The target is the addiction module antidote protein of Anaerobiospirillum thomasii.

Target sequence: MPWPTRPSIDFINIDEDCICLLNDALKTKDLKYVLTTLCVLARYKGMSKIAKESNTNRAHLYKILSENGNPSAKKLMQIMDVLGIELSATLKKHNNLKAI

Starting antibody Fv, with heavy (HC) and light (LC) chains each numbered sequentially: VH: DVQLQESGPSLVKPSQTLSLTCSVTGDSISSNQNSWIRKFPGNRLEYMGFVNSKGKTRYNPSLKSRISITRDTSKNQYYLDLNSVTTEDTATYYCANQDLAYWGQGTLVTVSA VL: DIVLTQSPATLSVTPGNSVSLSCRASQSIFMFLHWYQQKSHESPRLLIKYISRRESGIPSRFSGSGSGTDFTLSINSVETEDFGMYFCQQFLTDNPTFGGGTKLEIK

All structures and outcomes described here are computed predictions, and none was measured experimentally.

## Candidate 1

LC p.Leu92Tyr replaces a CDR-L3 leucine that rests against target Pro7 and shares a backbone hydrogen bond with Ser8. The mutation is predicted to boost binding greatly, and the candidate becomes the working design. Tyrosine keeps both contacts and also meets target Arg6, as does neighboring LC Thr93. The broad ring probably covers more of this target loop than leucine can.

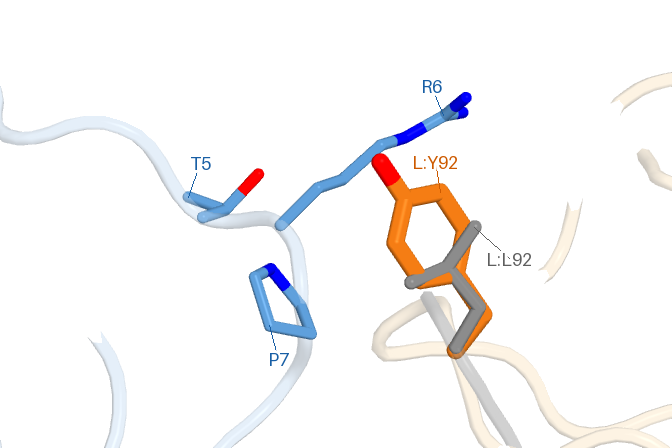
LC p.Leu92Tyr is shown with the old side chain in gray, the new one in orange and target Thr5, Arg6 and Pro7 in blue. Here and below, any dashes link polar atoms that lie close in one sampled model; the text follows the consensus of the predictions, so the two can differ.

## Candidate 2

LC p.Asp94Ser removes an aspartate that hydrogen-bonds to target Ser8 but lies near the similarly charged Asp10. This candidate is inferior by the score and is dropped. Serine only grazes the loop, and LC Tyr92 and Thr93 lose target Arg6. Those losses seem to outweigh any relief of repulsion.

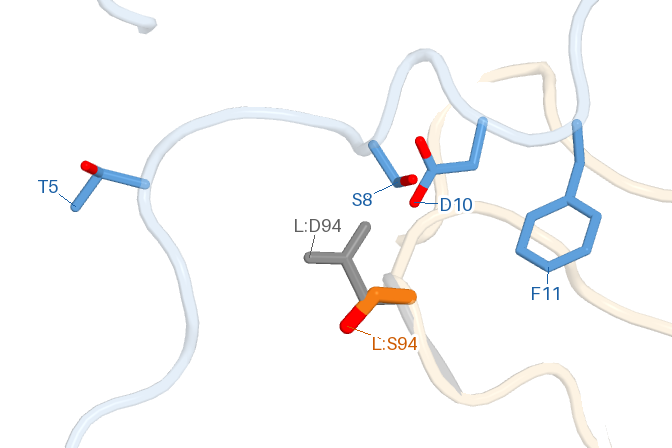
LC p.Asp94Ser is shown beside target Ser8, Asp10 and Phe11.

## Candidate 3

LC p.Phe32Met/p.Arg53Lys alters a ring lying against target Pro7, Ile12 and Thr36, and an arginine that hydrogen-bonds to the target Cys20 backbone and pairs with Asp24. Predicted binding diminishes sharply. Methionine retains only Ile12, while lysine keeps the salt bridge but loses Cys20. Each substitute appears to do only part of the original job, and their effects cannot be separated.

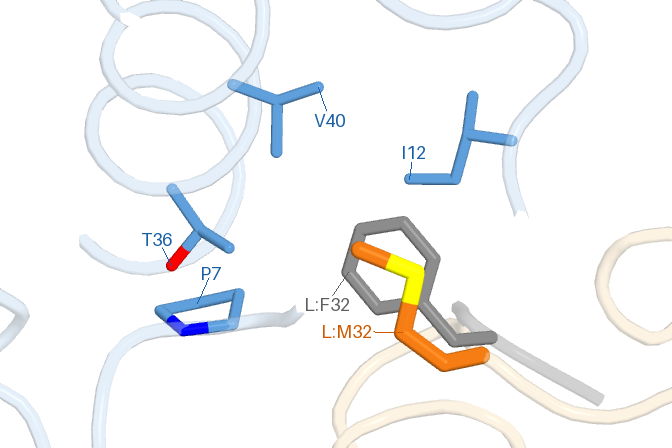
LC p.Phe32Met is shown among target Pro7, Ile12, Thr36 and Val40.

## Candidate 4

LC p.Tyr92Thr exchanges the ring covering target Arg6 and Pro7 for a small polar side chain. By the score, the result is far inferior to the working design. Threonine scarcely reaches either residue, and the backbone bond to target Ser8 disappears, suggesting that side-chain packing holds the two backbones together.

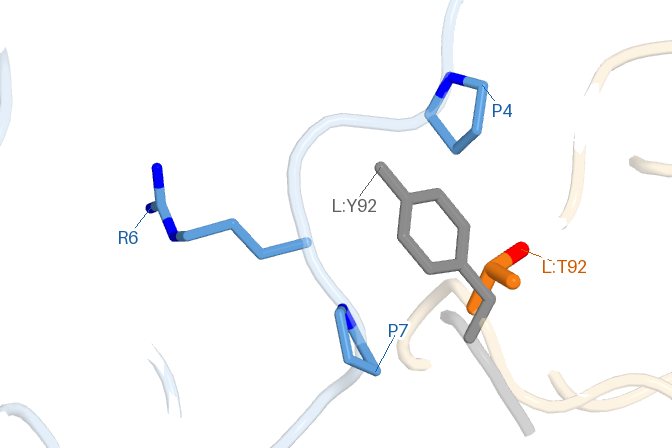
LC p.Tyr92Thr is shown near target Pro4, Arg6 and Pro7.

## Candidate 5

LC p.Phe30Glu puts an acid in place of the CDR-L1 ring that contacts target Lys32, Tyr33, Thr36 and Glu67. It is predicted to diminish binding severely. The complex cannot be modelled reliably, so the new contacts are unknown. Lost nonpolar surface and repulsion from target Glu67 are plausible causes.

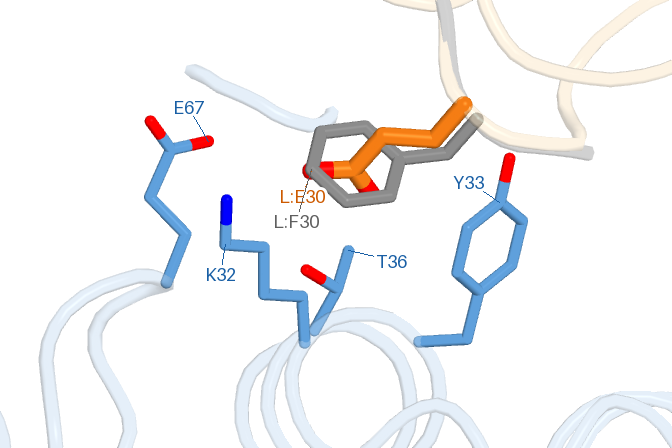
LC p.Phe30Glu is overlaid on the earlier design's pose, with target Lys32, Tyr33, Thr36 and Glu67.

## Candidate 6

HC p.Gln98Arg accompanies LC p.Phe30Gly/p.Asp94Ser. The glutamine hydrogen-bonds to the target Ile12 backbone, the phenylalanine covers the helix around Tyr33, and the aspartate bonds to Ser8. The combination is far inferior by the score. Arginine bonds to target Asn13 instead, while glycine and serine make only glancing contact. The loss agrees with earlier results at LC 30 and 94, but cannot be assigned to one mutation.

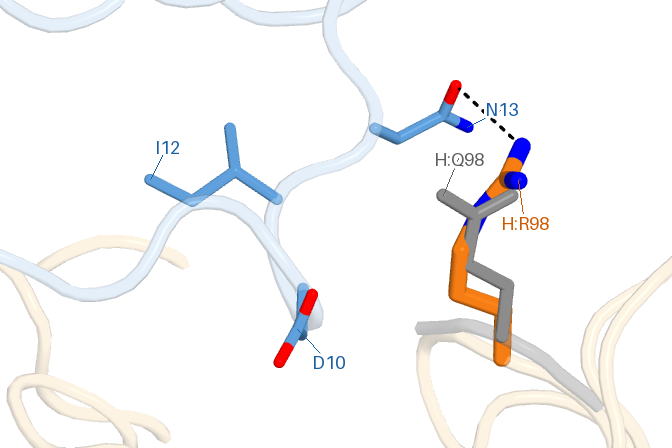
HC p.Gln98Arg is shown with target Asp10, Ile12 and Asn13.

## Candidate 7

LC p.Tyr92Ile substitutes a branched hydrophobic side chain for the ring on target Arg6 and Pro7. Binding is predicted to diminish, so tyrosine stays. Isoleucine preserves the Pro7 contact and the backbone bond to target Ser8, which may explain why it costs less than threonine. Like the original leucine, however, it misses Arg6.

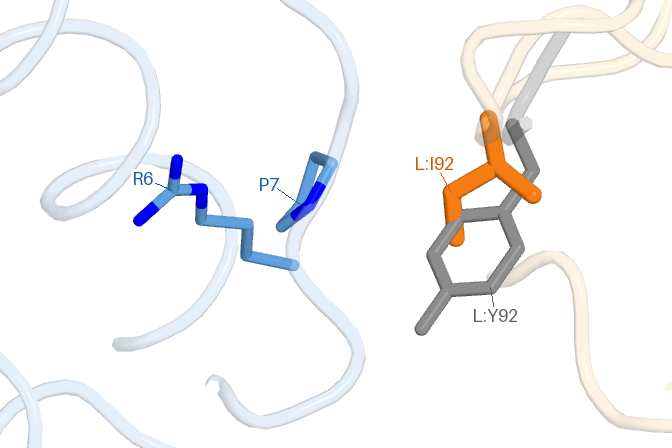
LC p.Tyr92Ile is shown beside target Arg6 and Pro7.

## Candidate 8

HC p.Leu100Phe, at a CDR-H3 position without consistent target contact, is paired with LC p.Asp94Ser, which removes the acid bonded to target Ser8. The pair is superior by the score, and both mutations enter the working design.

The new ring meets target Phe11, and the serine now hydrogen-bonds to Ser8 and Asp10. HC Gln98 also gains a bond to the target Asp10 backbone, and LC Phe32 reaches target Val40. Only HC Phe100 distinguishes this candidate from candidate 2, so fuller packing around Phe11 likely makes the difference.

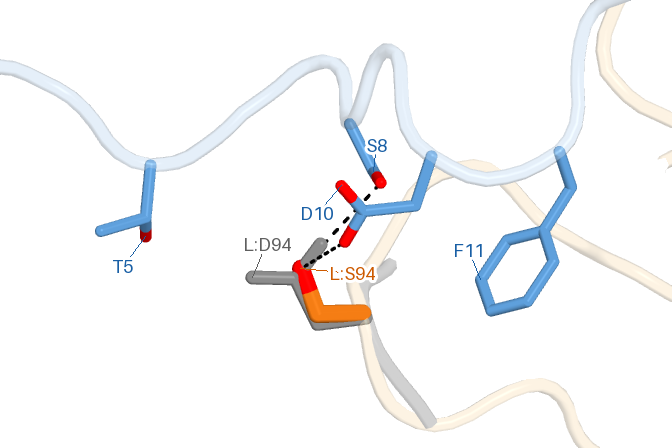
LC p.Asp94Ser is shown with target Thr5, Ser8, Asp10 and Phe11.

## Candidate 9

LC p.Lys49Arg/p.Tyr50Arg changes two partners of target Asp17: a salt-bridging lysine and a hydrogen-bonding tyrosine that also leans on Leu21. The mutations are predicted to diminish binding and are not kept. Both arginines form salt bridges with Asp17, and the Leu21 contact survives, but LC Arg53 now lies near target Lys27. Crowded positive charge may offset the extra salt bridge.

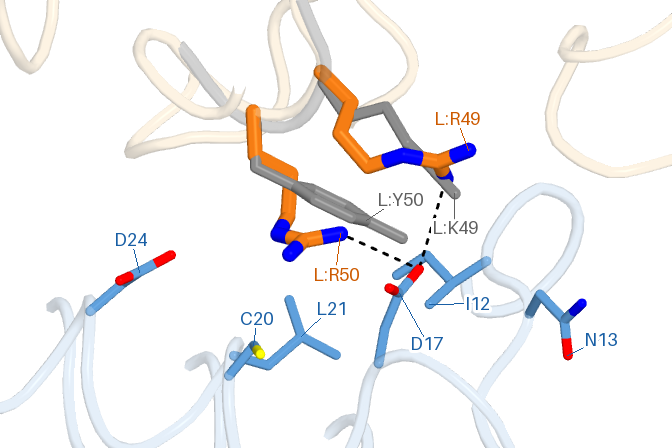
LC p.Lys49Arg/p.Tyr50Arg is shown with target Asp17, Cys20, Leu21 and Asp24.

## Candidate 10

The mutations are HC p.Thr57Ile/p.Gln98Asn/p.Asp99Tyr. The threonine has no stable target contact, the glutamine engages target Phe11 and the Asp10 backbone, and the aspartate touches target Asn13 near the negative Asp17. Together they are predicted to boost binding, and all three are carried forward.

HC Tyr99 spans target Asp10, Phe11, Ile12 and Asn13, HC Asn98 hydrogen-bonds to Asn13, and HC Ile57 finds no lasting partner. HC Lys56 takes over the Asp10 salt bridge from HC Arg58, while LC Met31 gains target Ala25 and LC Phe32 loses Val40. Trading a repelled acid for a broad ring is a plausible explanation, although that mutation is not tested alone.

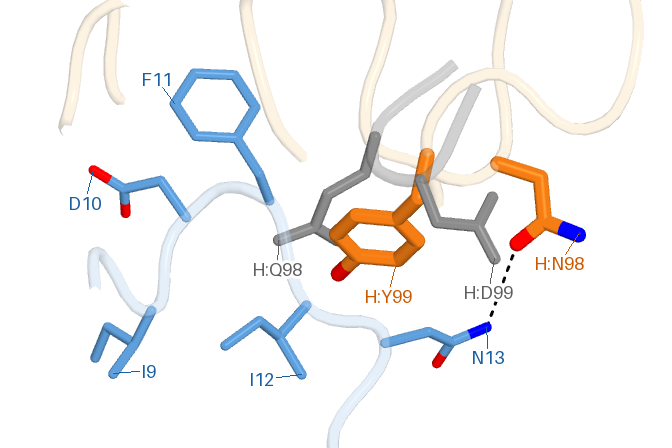
HC p.Gln98Asn/p.Asp99Tyr is shown along target Ile9 to Asn13.

## Candidate 11

HC p.Gln33Asn/p.Tyr99Asn is combined with LC p.Tyr92His. The glutamine bonds to the target Asp10 backbone, the HC tyrosine covers target Asp10 to Asn13, and the LC tyrosine covers Arg6 and Pro7. The candidate proves far inferior by the score. HC Asn33 keeps its bond, but HC Asn99 touches only Phe11, and LC positions 27, 92 and 93 all lose Arg6. Shrinking both tyrosines probably leaves too much of the loop uncovered.

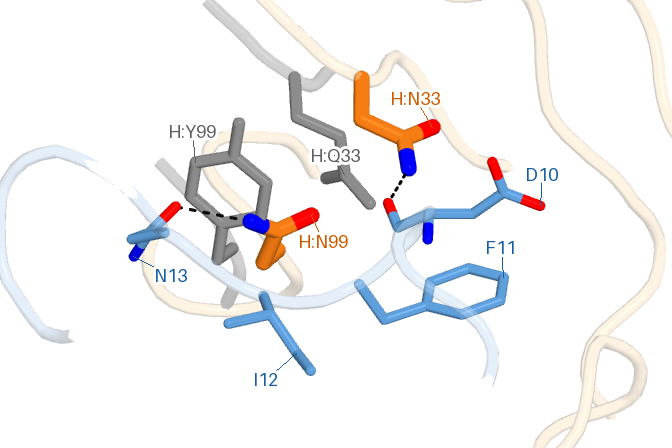
HC p.Gln33Asn/p.Tyr99Asn is shown beside target Asp10 to Asn13.

## Candidate 12

LC p.Phe30Leu/p.Met31Gln/p.Glu55Met changes the ring on target Lys32, Tyr33, Thr36 and Glu67, a methionine on Ala25 and Tyr33, and a glutamate with no regular target partner. Predicted binding is essentially unchanged, and the working design stands. Leucine keeps the three helix contacts, glutamine touches Tyr33 and bonds to target Thr37, and LC Tyr92 gains a bond to Glu67. LC Met55 remains unengaged. An aliphatic side chain therefore seems adequate at LC 30, at least in this combination.

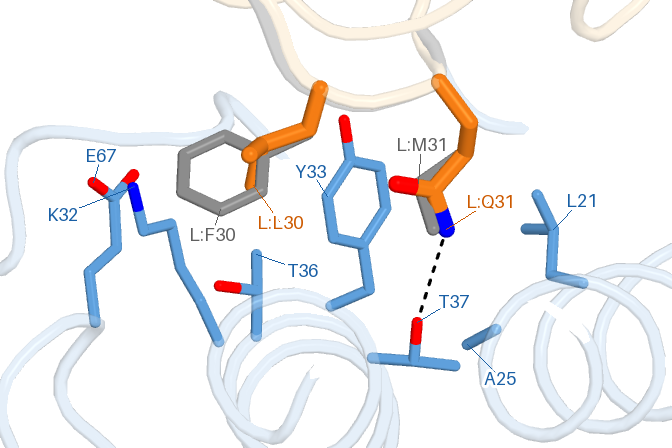
LC p.Phe30Leu/p.Met31Gln is shown with target Ala25, Lys32, Tyr33, Thr36, Thr37 and Glu67.

## Candidate 13

HC p.Tyr99Ala and LC p.Phe30Lys replace the rings on the target's Asp10 to Asn13 loop and Tyr33 helix, respectively. They are predicted to diminish binding greatly. Alanine reaches only target Phe11, and lysine leaves the helix while forming a salt bridge with target Glu67. Neither that bridge nor a restored one between HC Arg58 and Asp10 appears to repay the lost packing.

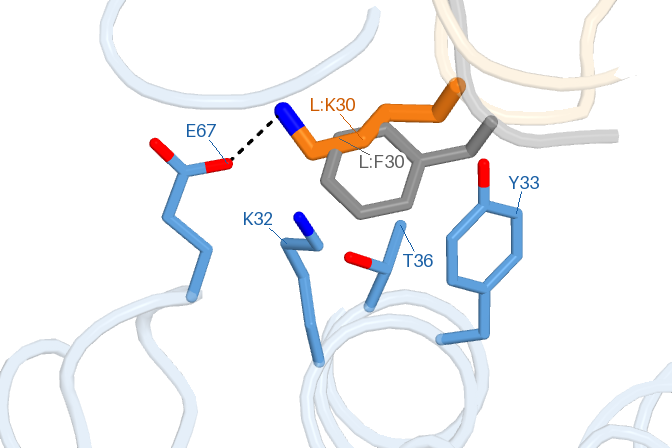
LC p.Phe30Lys is shown near target Lys32, Tyr33, Thr36 and Glu67.

## Candidate 14

HC p.Tyr99Asn and LC p.Pro96Ala alter the tyrosine spanning target Asp10 to Asn13 and a proline against Phe11. By the score, this pair is far inferior. Both replacements still touch Phe11, but HC 99 loses its other contacts and HC Asn98 its bond to Asn13. Every candidate that removes HC Tyr99 fares much worse, which suggests that the ring matters, though each carries other mutations.

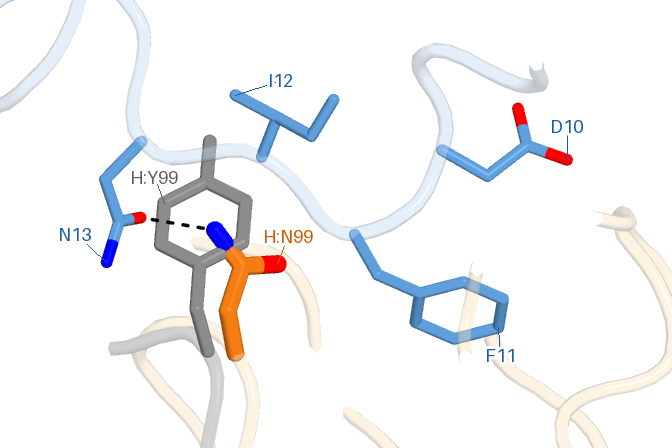
HC p.Tyr99Asn is shown with target Asp10, Phe11, Ile12 and Asn13.

## Candidate 15

HC p.Asn98Arg lengthens and charges the side chain that hydrogen-bonds to target Asn13. The candidate is about level with the working design by the score and is not adopted. Arginine instead forms a salt bridge with target Glu16, apparently exchanging one polar contact for another of similar value.

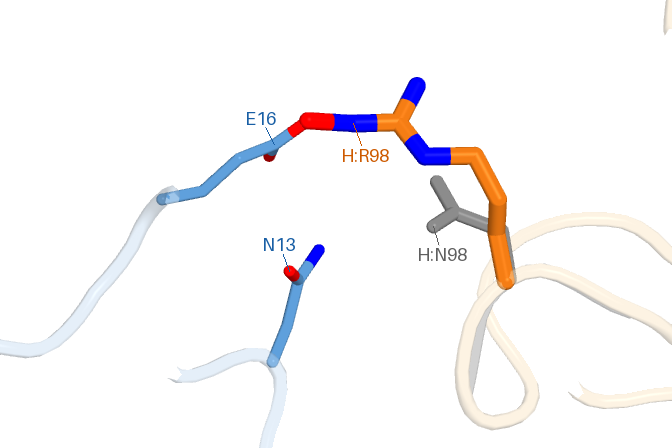
HC p.Asn98Arg is shown with target Asn13 and Glu16.

## Candidate 16

LC p.Met31Gln, now alone, replaces the methionine against target Ala25 and Tyr33. Predicted binding stays about the same, and methionine is retained. Glutamine contacts target Leu21 and hydrogen-bonds to Thr37, which probably balances the packing it gives up.

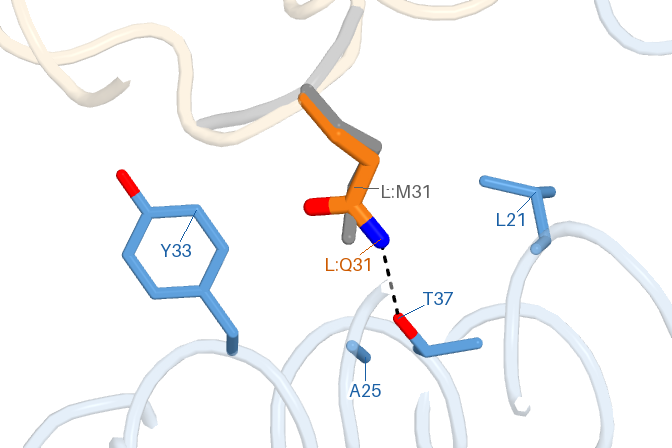
LC p.Met31Gln is shown among target Leu21, Ala25, Tyr33 and Thr37.

## Final design

Candidate 10 is the best overall. It carries HC p.Thr57Ile/p.Gln98Asn/p.Asp99Tyr/p.Leu100Phe and LC p.Leu92Tyr/p.Asp94Ser. It is far superior to the starting design by the score, and its interface is modelled with confidence.

Final sequence: VH: DVQLQESGPSLVKPSQTLSLTCSVTGDSISSNQNSWIRKFPGNRLEYMGFVNSKGKIRYNPSLKSRISITRDTSKNQYYLDLNSVTTEDTATYYCANNYFAYWGQGTLVTVSA VL: DIVLTQSPATLSVTPGNSVSLSCRASQSIFMFLHWYQQKSHESPRLLIKYISRRESGIPSRFSGSGSGTDFTLSINSVETEDFGMYFCQQFYTSNPTFGGGTKLEIK

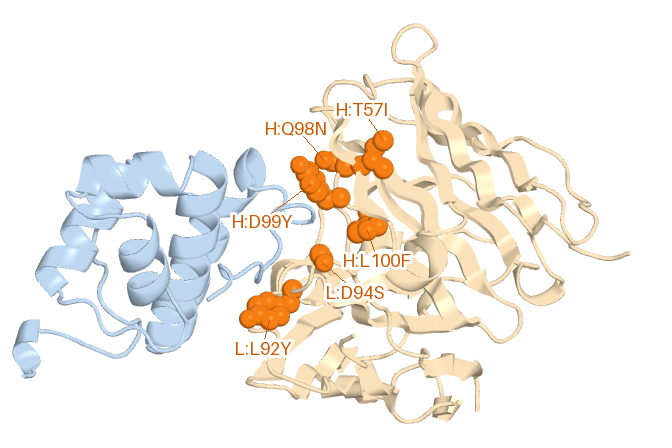
The final complex is shown with the target in pale blue, the binder in pale orange and side chains that differ from the start as orange spheres.

## What the target favors

The predictions favor broad aromatic coverage of the target loop from Arg6 to Asn13. The clearest case is LC 92, where tyrosine reaches Arg6 and outperforms leucine, isoleucine and threonine. HC Phe100 and HC Tyr99 fit the same pattern, although they are tested only in combinations. Target Phe11 is surrounded by these two rings, HC Tyr47 and Phe50, and LC Phe91 and Pro96, while LC Phe32 links the loop to the nearby helix.

On the helix around target Tyr33, the predictions favor a sizeable hydrophobic residue at LC 30, either phenylalanine or, in the one combination tried, leucine. Polar partners complete the modelled interface: HC Gln33 and Lys56 for target Asp10, LC Lys49 and Tyr50 for target Asp17, and LC Arg53 for target Asp24. There is latitude at LC 31 (methionine or glutamine) and HC 98 (asparagine or arginine). LC Ser94 depends on context, being unfavorable alone and making no firm contact in the final model.

The predictions disfavor smaller side chains at LC 92 and probably HC 99, glutamate at LC 30, and combinations placing glycine or lysine there. The paired substitutions at LC 32 and 53 and at LC 49 and 50 are also disfavored. Across these candidates, a new salt bridge is no guarantee of better predicted binding, especially when it costs an aromatic ring.